The target is a plasmid stabilization protein from Verrucomicrobiota, or possibly one domain of it. Its site is a largely helical surface with a small contribution from a strand, and the design is a 63-residue minibinder. All structures and outcomes here are computational predictions, and none has been measured experimentally.

Target sequence: MKLVFQREALEEYRDAAAHIAESSAQNSQLFIQRVEAAIAYVLQHPDSNIRGRHGTLRRKVHRQSHWLVYRRLPSDPETIEIIAIAHERRGEEYWEARFRPMEPPATPLK

Starting binder, the first baseline: MSERAKEVAKQLLKMSPVSGAVFVEVAYDRIKNGKTDDMSYNGITLSKEDAKEVYEEYLRLMQ

Predicted complex (target, then binder):
Amino acid sequence: MKLVFQREALEEYRDAAAHIAESSAQNSQLFIQRVEAAIAYVLQHPDSNIRGRHGTLRRKVHRQSHWLVYRRLPSDPETIEIIAIAHERRGEEYWEARFRPMEPPATPLK
Amino acid sequence: MSERAKEVAKQLLKMSPVSGAVFVEVAYDRIKNGKTDDMSYNGITLSKEDAKEVYEEYLRLMQ
């Protein structure tokens, strides 16, 4: 199985790790380890996780407030695409725009 | 560039390319801004002495 991250998902991962590190470097290291463990499980068992919208699946990051949201690429089912490292308070719809390639995201003005 | 920094970057890349990238970026940023002296992940420690070199080599290896 191959692994790719959507740009927004990678940014989200970096931002979460950096934010946690502001209060605890040890907790940031644990977060990274647990995200990696979730990725490893998904690569070994890509179809065994909770199904979601748009053909996605999700796996809870152990002892964290985050879900690993992913899909098997329709064009290459041997590739896992990570769509989000979603904090549990955000709901599922915020990442849905990340795989609508024909329509750029609309950004509301401030 | 030290040979240790090159070996550390290669080790992190082989273990976990994306999580290694997150780790080296977070660790280097915190060390260079004086927020910590070192940071560890999977038994690998980055410090003031090597964090910049490991980060730079990691980026080079990822192209």

The binder's second helix lies along the target's Phe5, Tyr13, Arg14, Ala17, Ala18, Ala21, Ile32 and Glu36, while a binder strand and the following loop meet target Ile32 and Gln33. Every substitution is made in the binder, and each variant is compared with the baseline, the best design so far.

Y41S replaces the strand tyrosine that packs against target Ile32 and Gln33. The model suggests that it leaves affinity lower than before. Ser41 only grazes target Gln29. Binder Phe23 and Met39 pick up packing and the Ser16 backbone gains a hydrogen bond, but these apparently cannot make up for the missing ring.

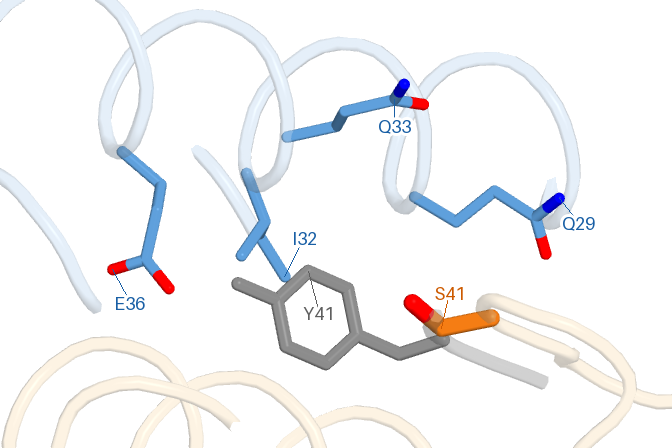
Y41S near target Gln29, Ile32, Gln33 and Glu36, with the old side chain in gray, the new one in orange and target residues in blue. The close-ups each come from a single predicted structure, whose polar contacts are dashed; the text goes by what most predictions agree on, which may be fewer bonds.

S19W changes a second-helix serine that hydrogen-bonds to target Tyr13 and Glu36 and packs against the latter. Should it be adopted, the target is predicted to be held far more weakly. The model cannot place this variant reliably, probably because an indole does not fit the space a serine occupies.

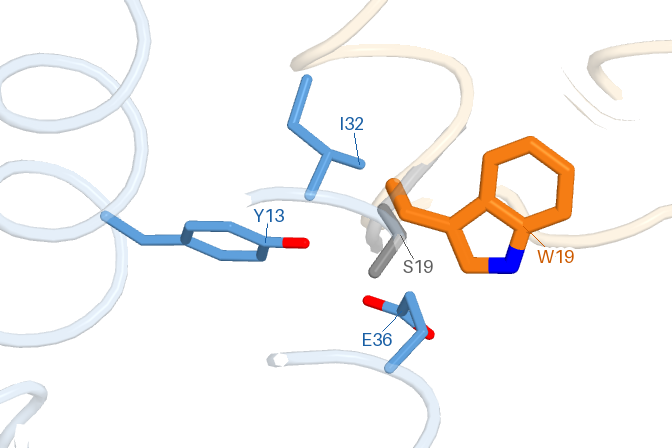
S19W with target Tyr13, Ile32 and Glu36.

F23D alters a phenylalanine on the same helix that just brushes target Ile32. After this substitution, the binder is expected to show a large loss in affinity, and no dependable binding mode emerges. The ring may support the binder's own packing, and a carboxylate would be a poor neighbour for isoleucine.

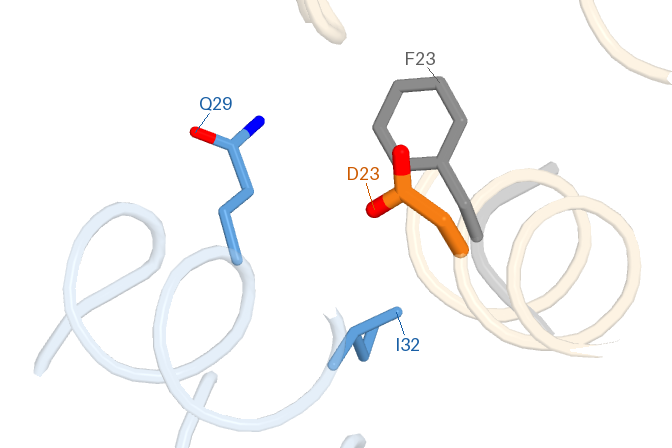
F23D with target Gln29 and Ile32.

M15K changes a first-helix methionine with no persistent target contact. If it is engineered in, the target is predicted to find the binder a tighter partner. Lys15 sits at the fringe of target Glu36, which gains a hydrogen bond from binder Tyr41 and loses one from Ser19. Binder Val18 also slips off target Tyr13. Attraction between lysine and glutamate may help, although no salt bridge appears. M15K enters the baseline.

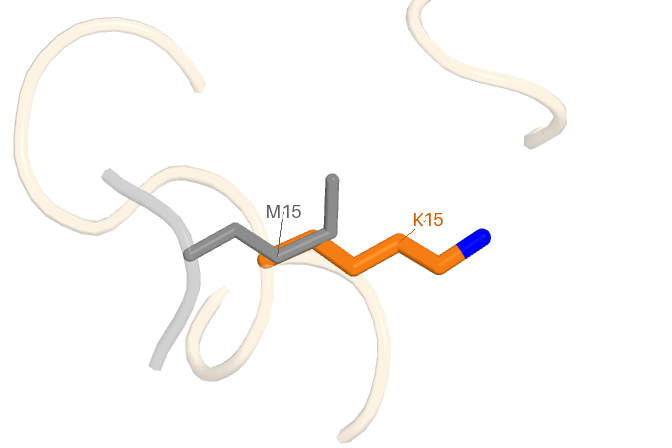
M15K, with no target residue near enough to be drawn.

S16R/R30F replaces a loop serine that hydrogen-bonds to target Glu36 and a second-helix arginine that packs on target Ala21 and hydrogen-bonds to its backbone. The model suggests that the pair lowers affinity. Arg16 forms a salt bridge with Glu36, and Phe30 lies against target Ala18, Ala21 and Glu22, while binder Tyr41 leaves target Gln29. Losing the backbone hydrogen bond could outweigh the gains, but the two substitutions cannot be judged separately.

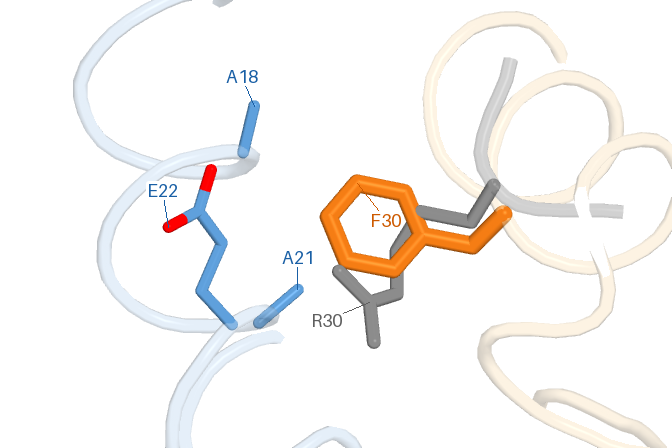
R30F from the S16R/R30F variant, with target Ala18, Ala21 and Glu22.

S19L acts on the serine that now hydrogen-bonds to target Tyr13 and packs on Glu36. Should it be adopted, the predicted hold on the target is much weaker. The docking becomes uncertain, as it does with tryptophan. Crowding or the loss of the hydroxyl could account for either result.

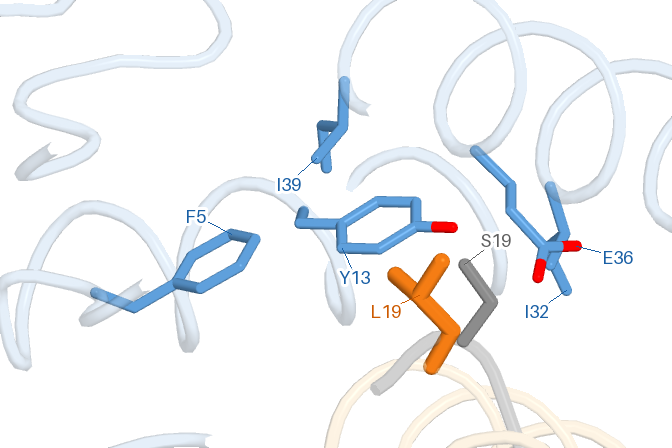
S19L among target Phe5, Tyr13, Ile32, Glu36 and Ile39.

S19A takes the hydroxyl off the same serine, and with it the means of bonding to target Tyr13. After this substitution, the binder shows approximate parity with the baseline in computed affinity. Ala19 still packs on target Glu36, binder Val18 returns to Tyr13, and target Gln29 trades packing with binder Tyr41 for a hydrogen bond to the Ser40 backbone. The hydroxyl seems dispensable, so size is the likelier problem with leucine and tryptophan. The baseline keeps Ser19.

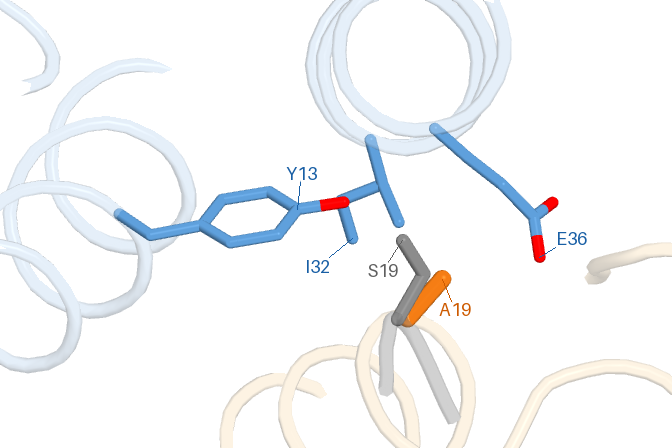
S19A with target Tyr13, Ile32 and Glu36.

E25D/L59Y shortens the second-helix glutamate that packs and forms a salt bridge with target Arg14, and replaces a third-helix leucine that makes no regular target contact. With both engineered in, the target is expected to find a tighter partner. Asp25 preserves both interactions with Arg14, and Tyr59 stays off the interface. Binder Val18 regains target Tyr13, Ser19 replaces Tyr41 in bonding to target Glu36, and Asn42 bonds to target Gln33. The binder may be seated better, though neither substitution can be credited alone. Both are carried forward.

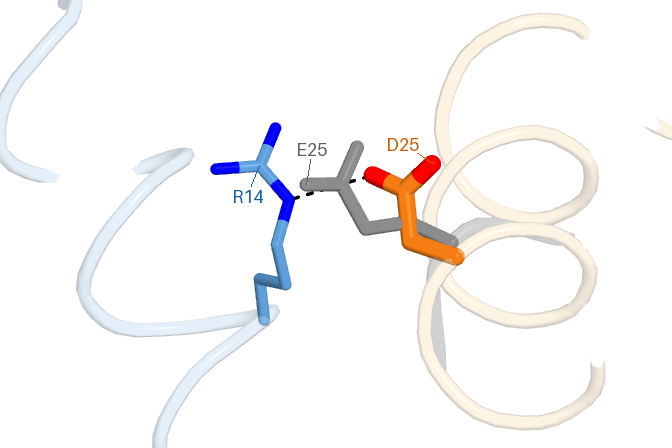
E25D from the E25D/L59Y variant, with target Arg14.

E56D shortens a third-helix glutamate that lies clear of the target. The model suggests that affinity stays about where it was. Asp56 makes no lasting contact either, and conserving a charge away from the interface plausibly disturbs little. The baseline is unchanged.

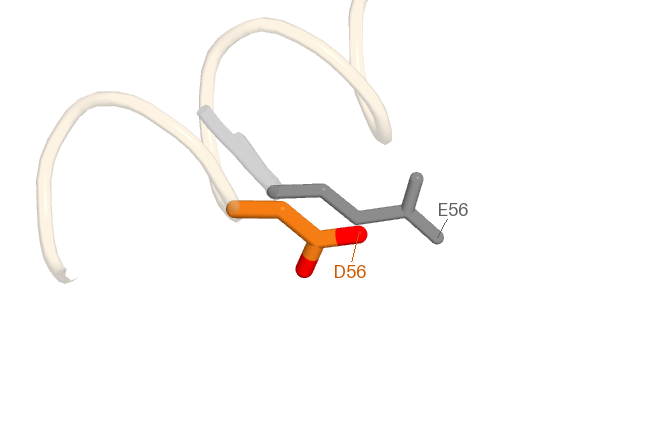
E56D, with no target residue within drawing range.

V22G removes the second-helix side chain that packs against target Tyr13, Arg14 and Ile32. Should it be adopted, the target is expected to be held far more weakly. The model finds no convincing arrangement for the complex. Glycine probably leaves a cavity in the middle of the interface, and its flexibility may also weaken the helix.

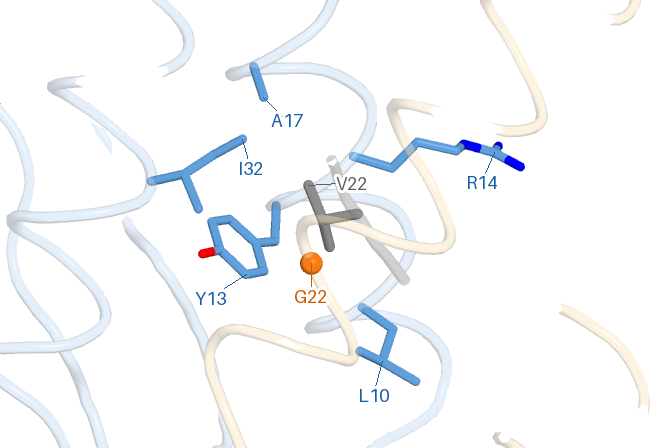
V22G with target Leu10, Tyr13, Arg14, Ala17 and Ile32.

A27M enlarges a second-helix alanine that has no steady hold on the target. After this substitution, the binder shows a large predicted loss in affinity. Met27 does not engage the target either, yet the hydrogen bonds from binder Ser16 to target Glu36 and from Asn42 to target Gln33 disappear. Binder Phe23 settles on target Ile32, and Met39 and Ser40 meet target Gln29. The added bulk may disturb the binder's internal packing and so alter the face it presents.

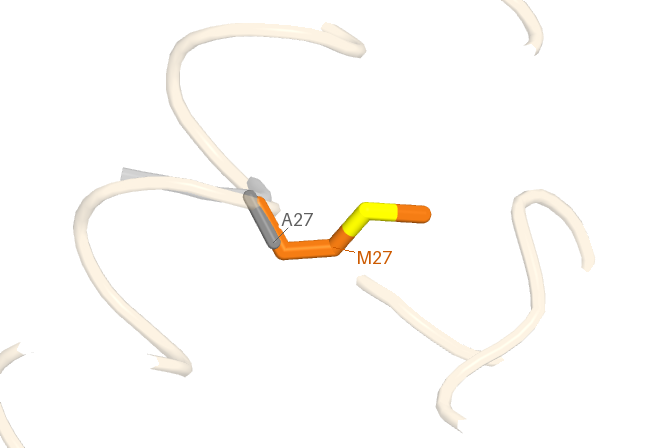
A27M, with no target residue close enough to appear.

V26F changes the second-helix valine resting on target Ala17 and Ala18. If it is engineered in, the target is predicted to find a much looser partner, and the binder's placement becomes unreliable. Small alanine side chains let the helices approach closely, which probably leaves too little room for a ring.

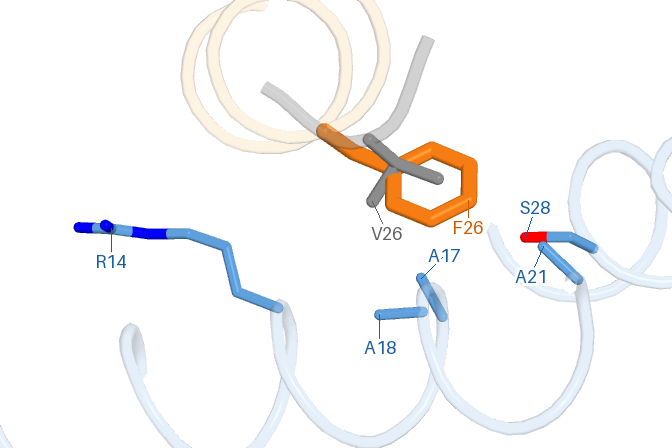
V26F with target Arg14, Ala17, Ala18, Ala21 and Ser28.

F23Y/A27M adds a hydroxyl to the ring that brushes target Ile32 and enlarges the noncontacting alanine. The model suggests that affinity ends up far lower than before. Tyr23 packs on target Gln29 and Ile32 and Met27 grazes target Ala25, but binder Tyr41 loses its packing on Ile32 and Gln33. Since A27M alone also causes a large predicted drop, the tyrosine's own effect is unclear, beyond offering no rescue.

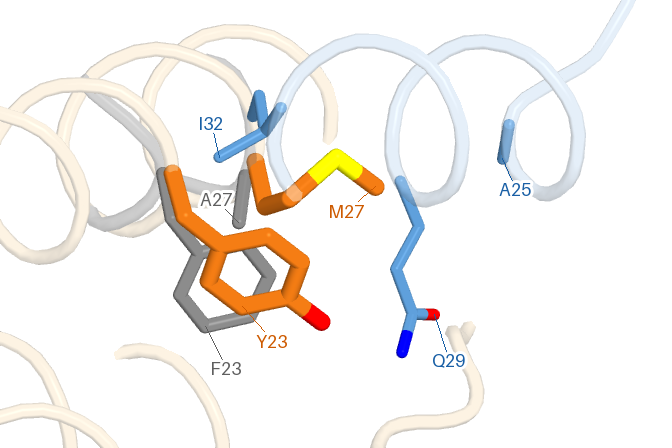
F23Y/A27M with target Ala25, Gln29 and Ile32.

L13F replaces a first-helix leucine that does not regularly touch the target. Should it be adopted, the target is predicted to be held more tightly. Phe13 also stays off the target, and the contacts do not explain the gain. Better packing within the binder is one possibility. L13F joins the baseline.

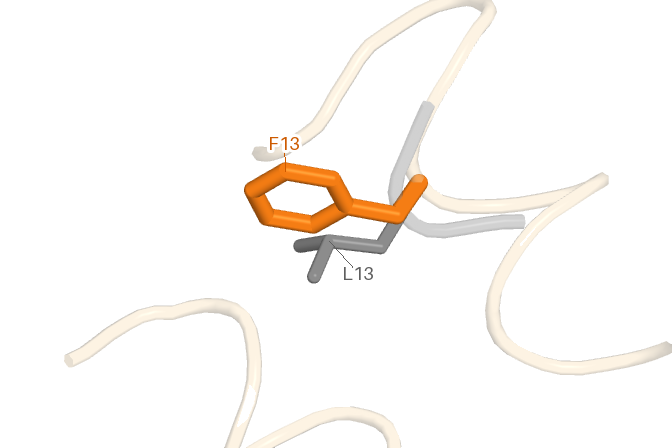
L13F, with no target residue near enough to be shown.

F23Q/D25F changes the phenylalanine beside target Ile32 and the aspartate paired with target Arg14. After these substitutions, the binder shows a large loss in modelled affinity. Gln23 packs on Ile32 and Phe25 on Arg14, but the salt bridge is gone and the binder shifts. Binder Ser16, Arg30 and Met39 lose their packing on target Glu36, Ala21 and Ala25, respectively. The missing charge, the missing ring at position 23, or both could be responsible.

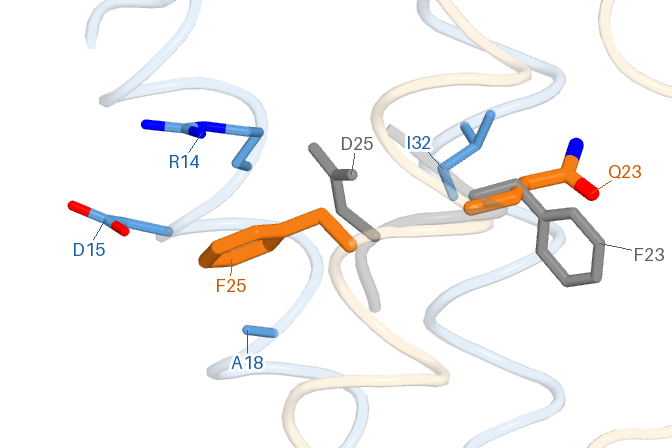
F23Q/D25F with target Arg14, Asp15, Ala18 and Ile32.

V26D swaps the valine on target Ala17 and Ala18 for an acid of similar size. If it is engineered in, the target is expected to find a far looser partner. No trustworthy complex is obtained, likely because burying a carboxylate against methyl groups costs hydration and offers no pairing in return. Together with V26F, this suggests that the position needs to be both compact and nonpolar.

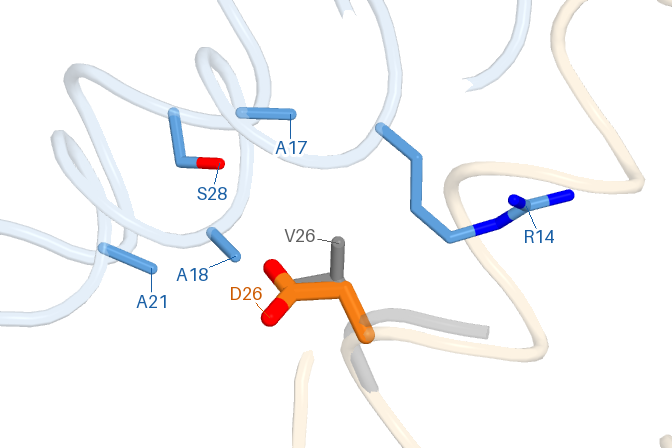
V26D laid onto the baseline's pose, with target Arg14, Ala17, Ala18, Ala21 and Ser28.

The best design overall carries L13F/M15K/E25D/L59Y. Its predicted binding is far better than that of the starting design, and its interface is modelled with confidence.

Final sequence: MSERAKEVAKQLFKKSPVSGAVFVDVAYDRIKNGKTDDMSYNGITLSKEDAKEVYEEYYRLMQ

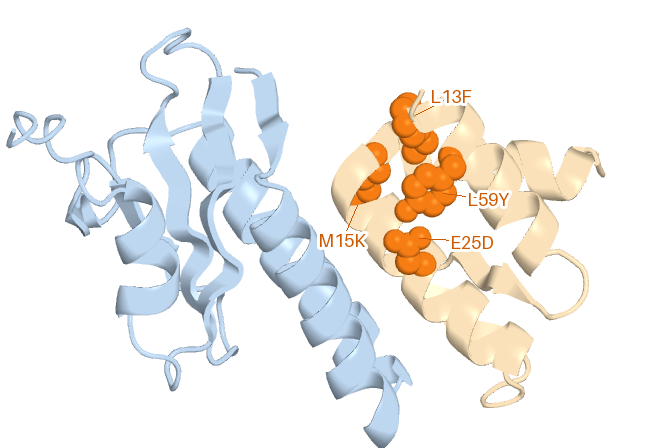
The final complex, with the target in pale blue, the binder in pale orange and side chains that differ from the start as orange spheres.

For this target, the predictions favor a closely fitted second helix in the binder. It has valine at 22 against target Tyr13, Arg14 and Ile32, valine at 26 on target Ala17 and Ala18, and a small residue, serine or alanine, at 19 beside target Glu36. Phe23 and Ala27 are best kept despite their minimal contact, as is Tyr41 over target Gln29, Ile32 and Gln33. An acid at 25 facing target Arg14, Arg30 at the backbone of target Ala21, and Ser16 at Glu36 also appear favored, though that evidence comes from paired substitutions. Binder Val18, Met39 and Asn42 complete the interface but are never varied.

The modelled gains preserve this central fit and come from the periphery or beyond: Lys15, Phe13, and Asp25 together with Tyr59. The predictions argue against bulk at 19, 26 or 27, an acid at 23 or 26, and stripping back the side chain at 22 or 41. They also show that a new contact need not help when established ones are lost alongside it.